# Fitting a helical minibinder to a bacterial DUF4303 protein

A surface that mixes carboxylates with nonpolar side chains poses a chemical problem: a binder must displace water from the oily patches without stranding charged groups away from solvent or a partner. The target here, a bacterial DUF4303 domain-containing protein, presented such a surface to a 63-residue minibinder.

Target sequence: MNFEILQQSIEKATKKAFLEIFNAYGSDSIYAFALYSDEGAMTVCPSTNTLKHLDSADQEDLTYYKFEPAEWKYEMQGADQEFNEIGNQLRAELDKNEEDNEWFLQFQKTLYDTCINVLEKLKNENFFKQITGKEIFLTFTVSEYEFENNDIKNIINRLNDNEYNSEYLDWMKTWRN

Starting binder: MLEELRAEMEEIMEEYPDDPEAAFKELSAALYRYLGNPEIYDEVVQLLRALRQAKREYKKANS

Predicted starting complex, target first:
């Protein structure tokens, strides 16, 4: 698999997904966007949330709903065909190498890094800020996977130069170890 | 194909009767694999969403 071509595909799908959600629901005040994958490295999915949806979340656990992409209103929505095609390419590559664990761990890491690099590139280009007029929360997560705390901090620090960074890091201090 | 997925999900739930977190992990992995079947894509997405809701309710009950 050529990861330079994959990165271009993920970037194109990401931009399309964000614009689709913004054009449809931007009036609800988008504050957050993410890419996420799964532990099997079989998917790349977008997720978007709005302040309107956050206001309807369980206020007892608001910080969780604010920062967890799987709980967001528009999870797995936007550029659906494009992200599905990316997923098909990932699954095809996994099928070619199904019994090589060392290859899988490197493939998984490379995919996750590629997604983070796309988000960082778009952040540095002010893609989200130019569209929404404000800084938004950006993250990458993996369903059913717990990154080491230092890796989470690195992702949050790379993607957020704003008050969401400190809010997220303060939230991490409340996690059970 | 959907019948095969449901059978696999049932086997997973039977394998981890006292470990819901392990079951959630294995169910998620299976569902992400089955997303590659275009005839059942929408059903698999709905199952993923239902699984996430079940996991949220489990966490609430055990927090």
């Amino acid at each position: 698999m050529n990861f330079e071509i994959l990165q271009q595909s993920i970037e194109k799908a990401t931009k399309k997904a964000f614009l689709e959600i913004f054009n449809a629901y931007g009036s609800d005040s988008i504050y957050a966007f993410a890419l996420y994958s799964d532990e099997g490295a079989m998917t790349v999915c977008p997720s978007t949330n709005t302040l309107k949806h956050l206001d309807s979340a369980d206020q007892e656990d608001l910080t969780y709903y604010k920062f967890e992409p799987a709980e967001w209103k528009y999870e797995m929505q936007g550029a659906d065909q494009e992200f599905n095609e990316i997923g098909n390419q990932l699954r095809a590559e996994l099928d070619k190498n199904e019994e090589d664990n060392e290859w899988f761990l490197q493939f998984q890491k490379t995919l996750y890094d590629t997604c983070i690099n796309v988000l960082e590139k778009l952040k540095n280009e002010n893609f989200f800020k130019q569209i929404t007029g404000k800084e938004i929360f950006l993250t990458f997560t993996v369903s059913e996977y717990e990154f080491e705390n230092n890796d989470i901090k690195n992702i949050i620090n790379r993607l957020n130069d704003n008050e969401y960074n400190s809010e997220y890091l303060d939230w991490m201090k409340t996690w059970r170890n | 194909m959907l019948e095969e997925l449901r059978a696999e999900m049932e086997e997973i739930m039977e394998e981890y009767p006292d470990d819901p977190e392990a079951a959630f992990k294995e169910l998620s992995a299976a569902l992400y694999r089955y997303l590659g079947n275009p005839e059942i894509y929408d059903e698999v997405v709905q199952l993923l969403r239902a699984l996430r809701q079940a996991k949220r309710e489990y966490k609430k009950a055990n927090s």

All structures and changes in binding were predicted computationally, and none was confirmed by measurement. Each design was made from, and compared with, the best one so far, called the incumbent.

## Y32G

According to the model, Y32G in the binder's second helix likely diminished binding. Glycine removes an aromatic ring and tends to loosen helices, but neither sequence could be placed reliably on the target, so contacts could not explain the loss.

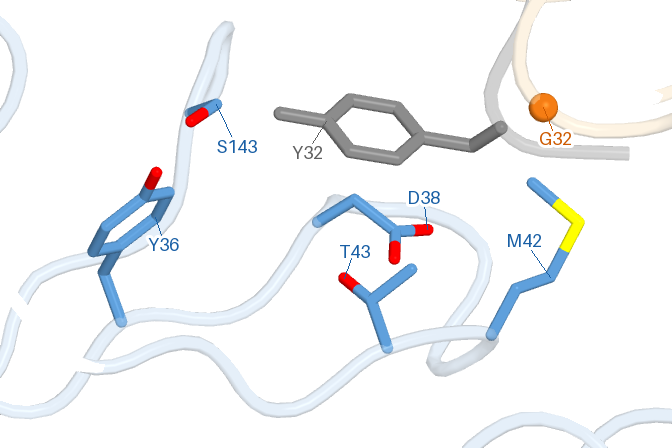
Y32G near target Y36, D38, M42, T43 and S143, with the old side chain gray, the new one orange and target residues blue. Here and below, any dashes link polar atoms that lie close in one sampled model; the discussion ignores those that don't recur across predictions.

## A29V

With A29V, also in helix 2, the binder likely ranked alongside the incumbent. Its position on the target remained uncertain, and the starting sequence was retained.

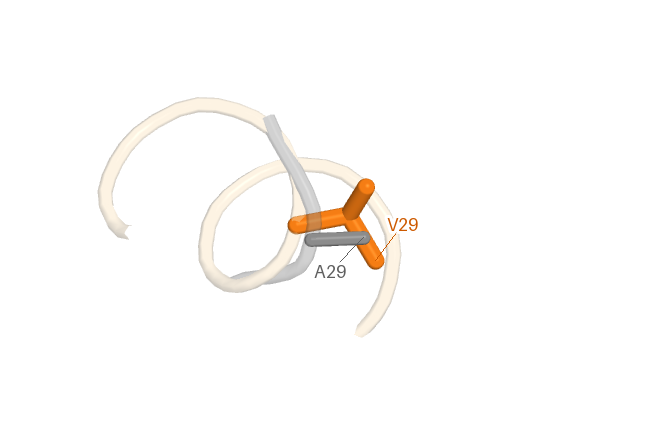
A29V, with no target residue close enough to be drawn.

## V45K

Under V45K, in helix 3, the interface was predicted to become stronger. A well-defined complex emerged, with the lysine lying against target M76 and hydrogen bonding to its backbone. Lysine offers a long hydrocarbon stem and a hydrogen-bond donor, plausibly a better match here than short, nonpolar valine. This design became the incumbent.

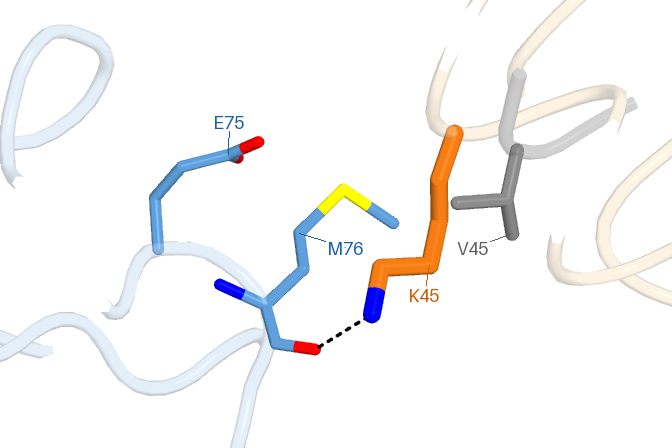
V45K beside target E75 and M76.

## G36F

The computed verdict on G36F was reduced binding. Glycine, in the loop between helices 2 and 3, had only grazed target N88 and R91. Phenylalanine reached target T43, C45, F83 and N84, but binder R49 lost its packing against target E75. In this setting, accommodating the ring may have cost more than its contacts returned.

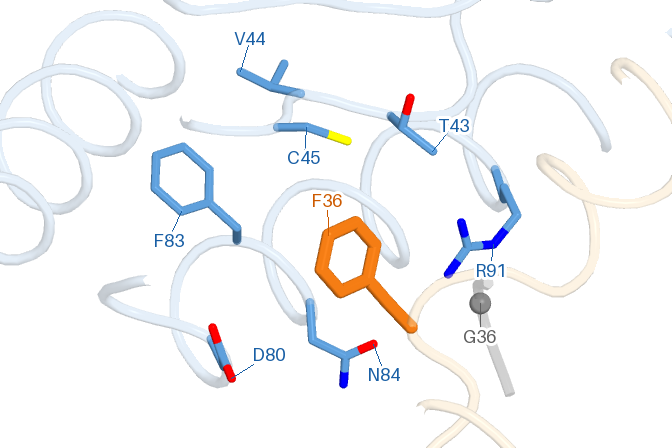
G36F among target T43, C45, F83 and N84, with the old binder laid onto the new pose.

## Y41W/K45V

The model suggested that Y41W/K45V likely left binding unchanged. In helix 3, tyrosine had skimmed target M76 and D80, whereas tryptophan packed against D80 and hydrogen bonded to target N84. Valine surrendered the lysine's hydrogen bond and most of its contact with M76, and binder R56 switched its salt bridge from target D61 to E71. Gains and losses may have cancelled, and neither mutation was kept.

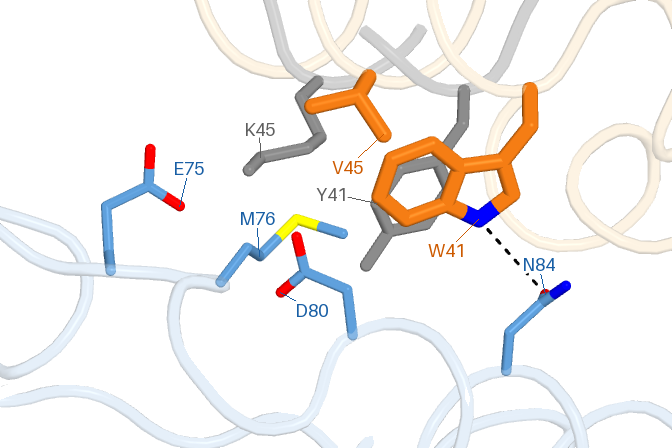
Y41W/K45V with target E75, M76, D80 and N84.

## Y32S

With Y32S, the binder was predicted to rank below the incumbent. Tyrosine had rested on target D38, T43 and S143, hydrogen bonding to the last. Serine kept a backbone hydrogen bond to target R91 but packed only against target M42. A hydroxyl without the ring apparently could not span this surface.

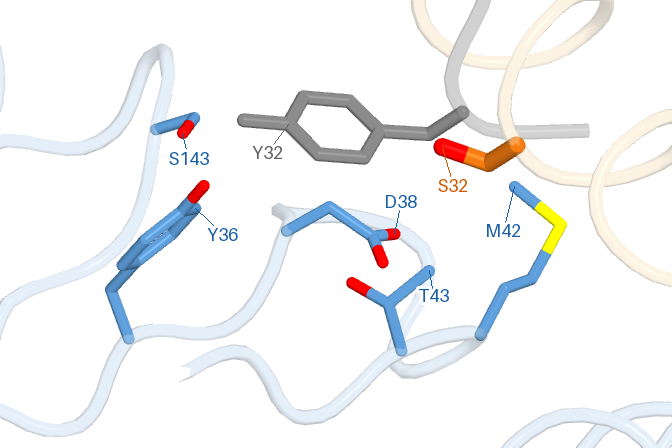
Y32S near target D38, M42, T43 and S143.

## P38H/R52I

Under P38H/R52I, the modelled interface became much weaker. The loop proline had merely brushed target N84, while R52 in helix 3 had packed against target A70 and formed a salt bridge with target E75. The variant had no dependable placement. Losing that charge pair is a plausible cause, although neither mutation was tested alone.

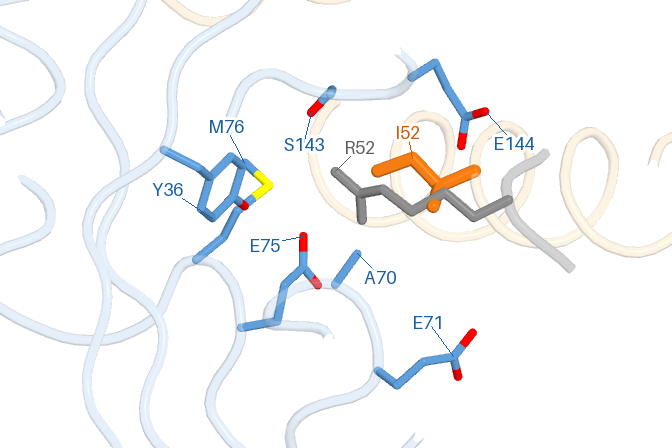
R52I with target A70, E71, E75 and M76.

## L35N

The predicted verdict on L35N was greatly reduced binding. This loop leucine had lain against target M76, and with asparagine the complex was no longer well defined. An amide is costly to withdraw from water and may have been ill suited to a position beside methionine.

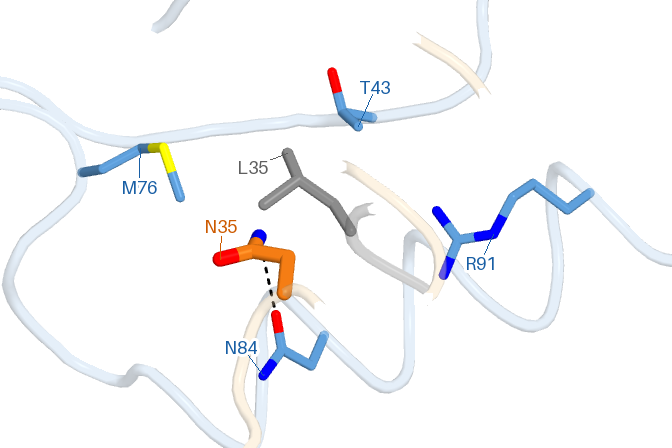
L35N near target T43, M76, N84 and R91.

## Y41F

By the model's account, Y41F likely enhanced binding by a large margin. Tyrosine had made only glancing contact with target M76 and D80, but phenylalanine settled against M76. Binder Y32 also reached M76, while binder K45 now packed against target E75 and bonded to its backbone. Removing the hydroxyl probably let the ring sit more comfortably on the nonpolar methionine. Y41F was carried forward.

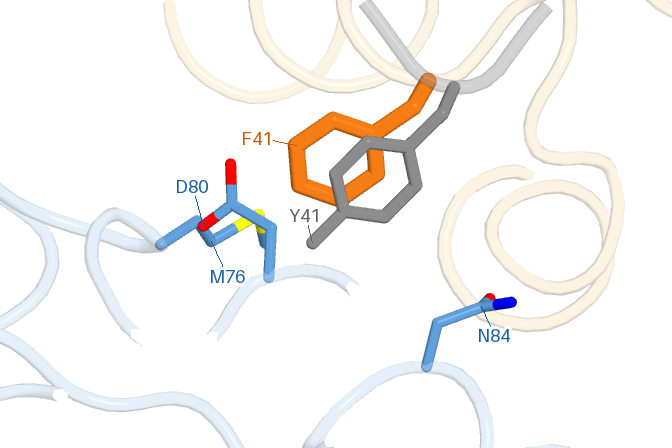
Y41F beside target M76, D80 and N84.

## K45L

With K45L, the binder ranked far below the incumbent in predicted binding. Leucine preserved contact with target M76 but lost both the packing and the backbone hydrogen bond at target E75. Hydrocarbon alone seemed a poor substitute for an amine beside this acidic surface.

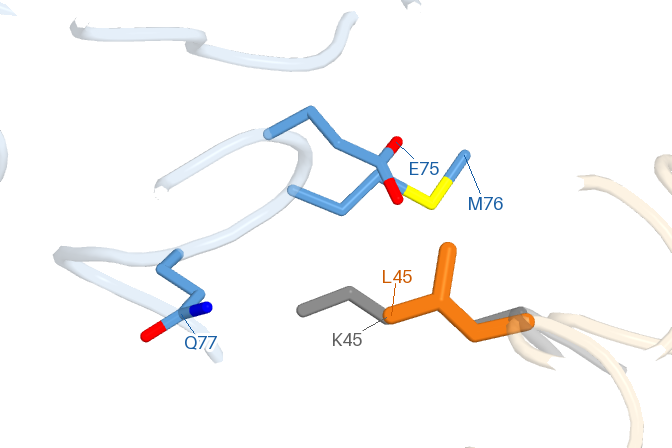
K45L with target E75, M76 and Q77.

## S28D

Under S28D, in helix 2, the interface was expected to strengthen. Both residues packed against target E144, but aspartate added a hydrogen bond to target S143, while binder Y32 lost its own bond to that serine. A carboxylate is a strong acceptor, which perhaps outweighed the repulsion from nearby E144. S28D joined the incumbent.

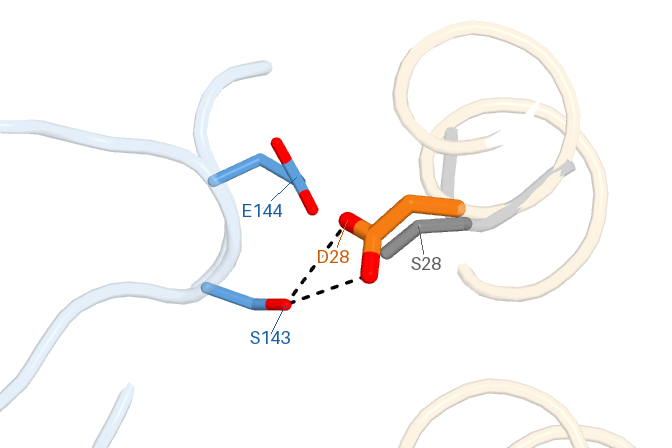
S28D beside target S143 and E144.

## G36E/R56G

For G36E/R56G, the computed verdict was sharply reduced binding. G36 had lightly touched target N84, N88 and R91, and R56 had paired with target D61 while leaning on target Y64. No reliable complex remained. Adding an acid and deleting a base could both be unfavorable near an acidic target, but their effects were not separated.

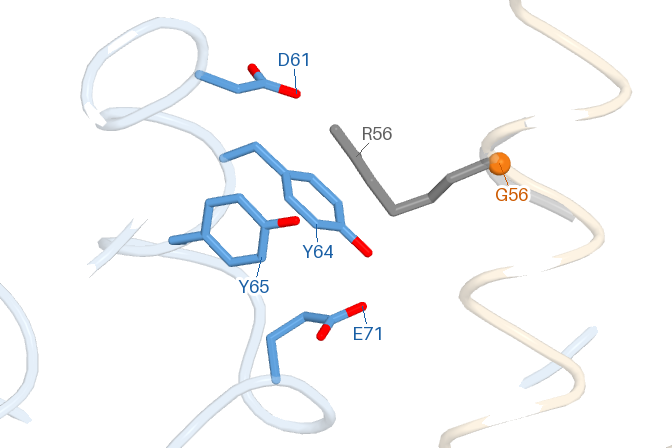
R56G near target D61, Y64, Y65 and E71, with the variant laid onto the earlier design's pose.

## Y32Q/F41W

The model indicated that Y32Q/F41W likely diminished binding severely. Y32 had covered target Y36, D38, T43, M76 and S143, and F41 had also rested on M76. The variant could not be positioned with confidence, so the blame could lie with the lost ring, the enlarged one, or both.

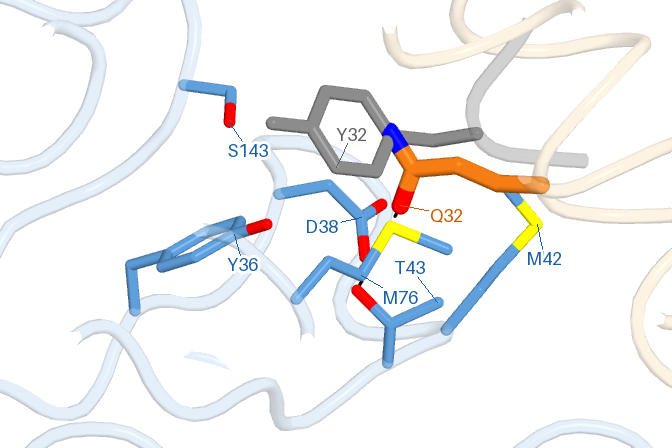
Y32Q among target Y36, D38, T43, M76 and S143.

## A23R

With A23R, the binder likely stood level with the incumbent in predicted binding. Neither side chain at this helix 2 position made lasting contact with the target, so the added charge apparently found no partner. Alanine stayed.

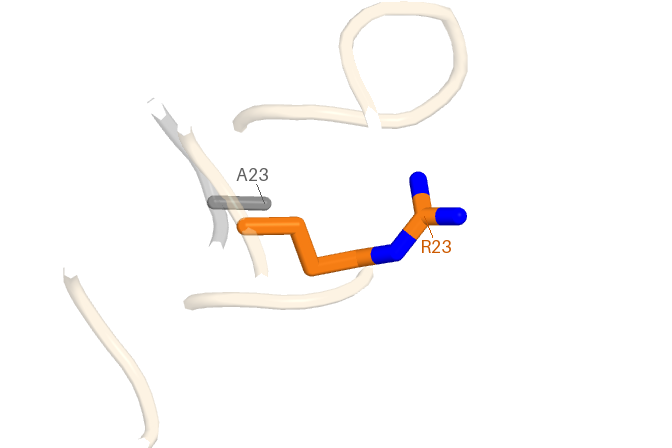
A23R, with no target residue near enough to appear.

## L35A/G36F

Under L35A/G36F, the computed interface became stronger. Alanine gave up leucine's packing against target M76, while phenylalanine replaced glycine's faint contacts with packing against target C45, P46, M76, D80, F83 and N84. Binder Y32 lost its contacts with target M76 and R91. Both mutations were carried forward.

G36F alone had fared worse earlier, when its ring did not pack against M76. Shrinking the neighboring leucine may have opened the way. However, L35A was never tested alone, and the incumbent had meanwhile acquired Y41F and S28D.

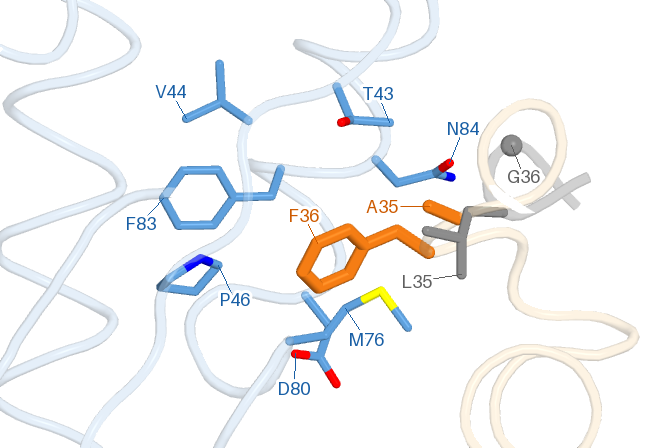
L35A/G36F among target P46, M76, D80, F83 and N84, with the old binder laid onto the new pose.

## K25N/Y32L

The modelled verdict on K25N/Y32L was much poorer binding. In helix 2, K25 had lain against target E144, and Y32 against target Y36, D38, T43 and S143. The variant had no trustworthy placement. Leucine may have been unable to replace the flat ring, though K25N could also have contributed.

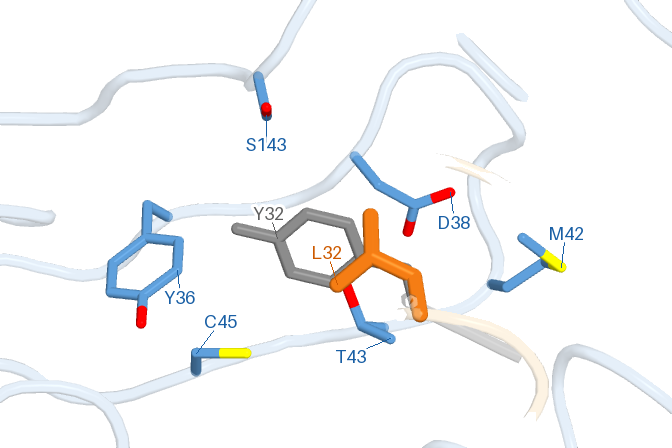
Y32L near target Y36, D38, T43 and S143, with the variant laid onto the earlier design's pose.

## R49M

According to the model, R49M likely weakened binding greatly. The helix 3 arginine had formed a salt bridge with target E75, whereas neutral methionine found no steady partner. Binder F36 also shifted from target C45, P46 and M76 toward M42, G87 and R91, suggesting that the charge pair had helped hold the wider interface in register.

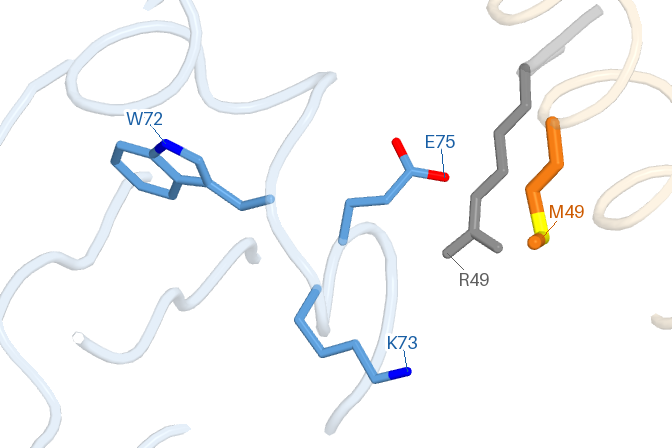
R49M with target W72, K73 and E75.

## D28A/F36R

With D28A/F36R, the binder was expected to rank below the incumbent. Alanine still touched target E144 but lost the hydrogen bond to target S143, which binder Y32 regained. Arginine hydrogen bonded to target N84 and the backbone of D80, yet lacked phenylalanine's packing against target P46 and M76. The new polar contacts apparently did not repay the combined losses.

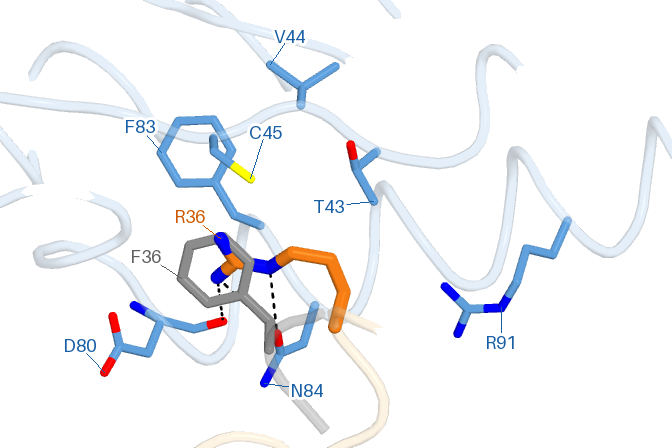
F36R among target T43, C45, D80, F83 and N84.

## P38Q

Under P38Q, the interface was predicted to weaken. A marginal contact with target N84 gave way to an equally marginal one with target Q81, which explained little. Proline's rigidity may have helped shape the binder's loop.

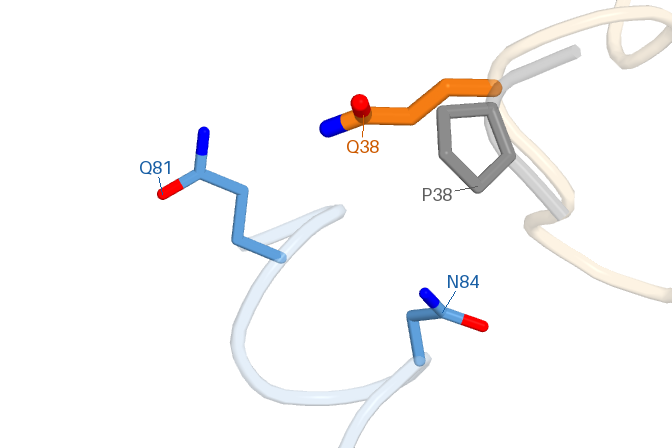
P38Q beside target Q81 and N84.

## The resulting binder

The best design carried S28D/L35A/G36F/Y41F/V45K. It ranked far above the start in predicted binding and had a confidently modelled interface.

Final binder: MLEELRAEMEEIMEEYPDDPEAAFKELDAALYRYAFNPEIFDEVKQLLRALRQAKREYKKANS

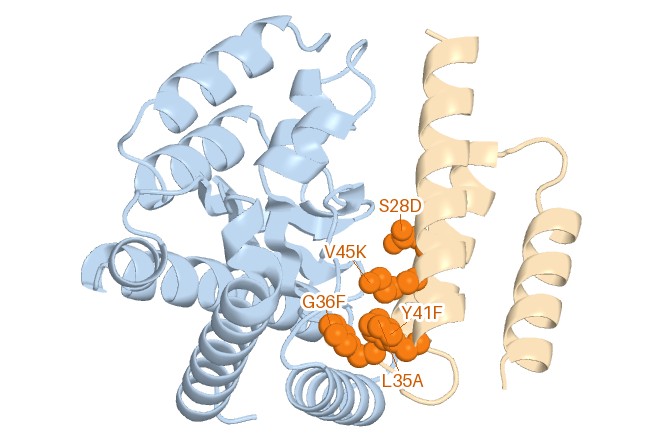
The final complex, with the target pale blue, the binder pale orange and side chains that differ from the start as orange spheres.

## What this target wants from a binder

The predictions favored nonpolar packing around target M76, supplied by binder F36, F41 and L48. Phenylalanine clearly surpassed tyrosine at position 41, whereas at 36 it was favored only in a design with a small neighbor at 35. On the adjoining target surface of Y36, D38, T43 and S143, they favored tyrosine at binder position 32, with aspartate at 28 accepting a hydrogen bond from S143.

Along helix 3, the preferred side chains were long and positive. Binder K45 bonded to the backbone of target E75, R49 and R52 paired with its carboxylate, and K55 and R56 paired with target E144 and D61, respectively. Single mutations supported the roles of K45 and R49, while evidence for the others was less direct.

The predictions argued against replacing binder Y32 or P38, putting asparagine at 35, or trading the charges at 45 and 49 for nonpolar side chains.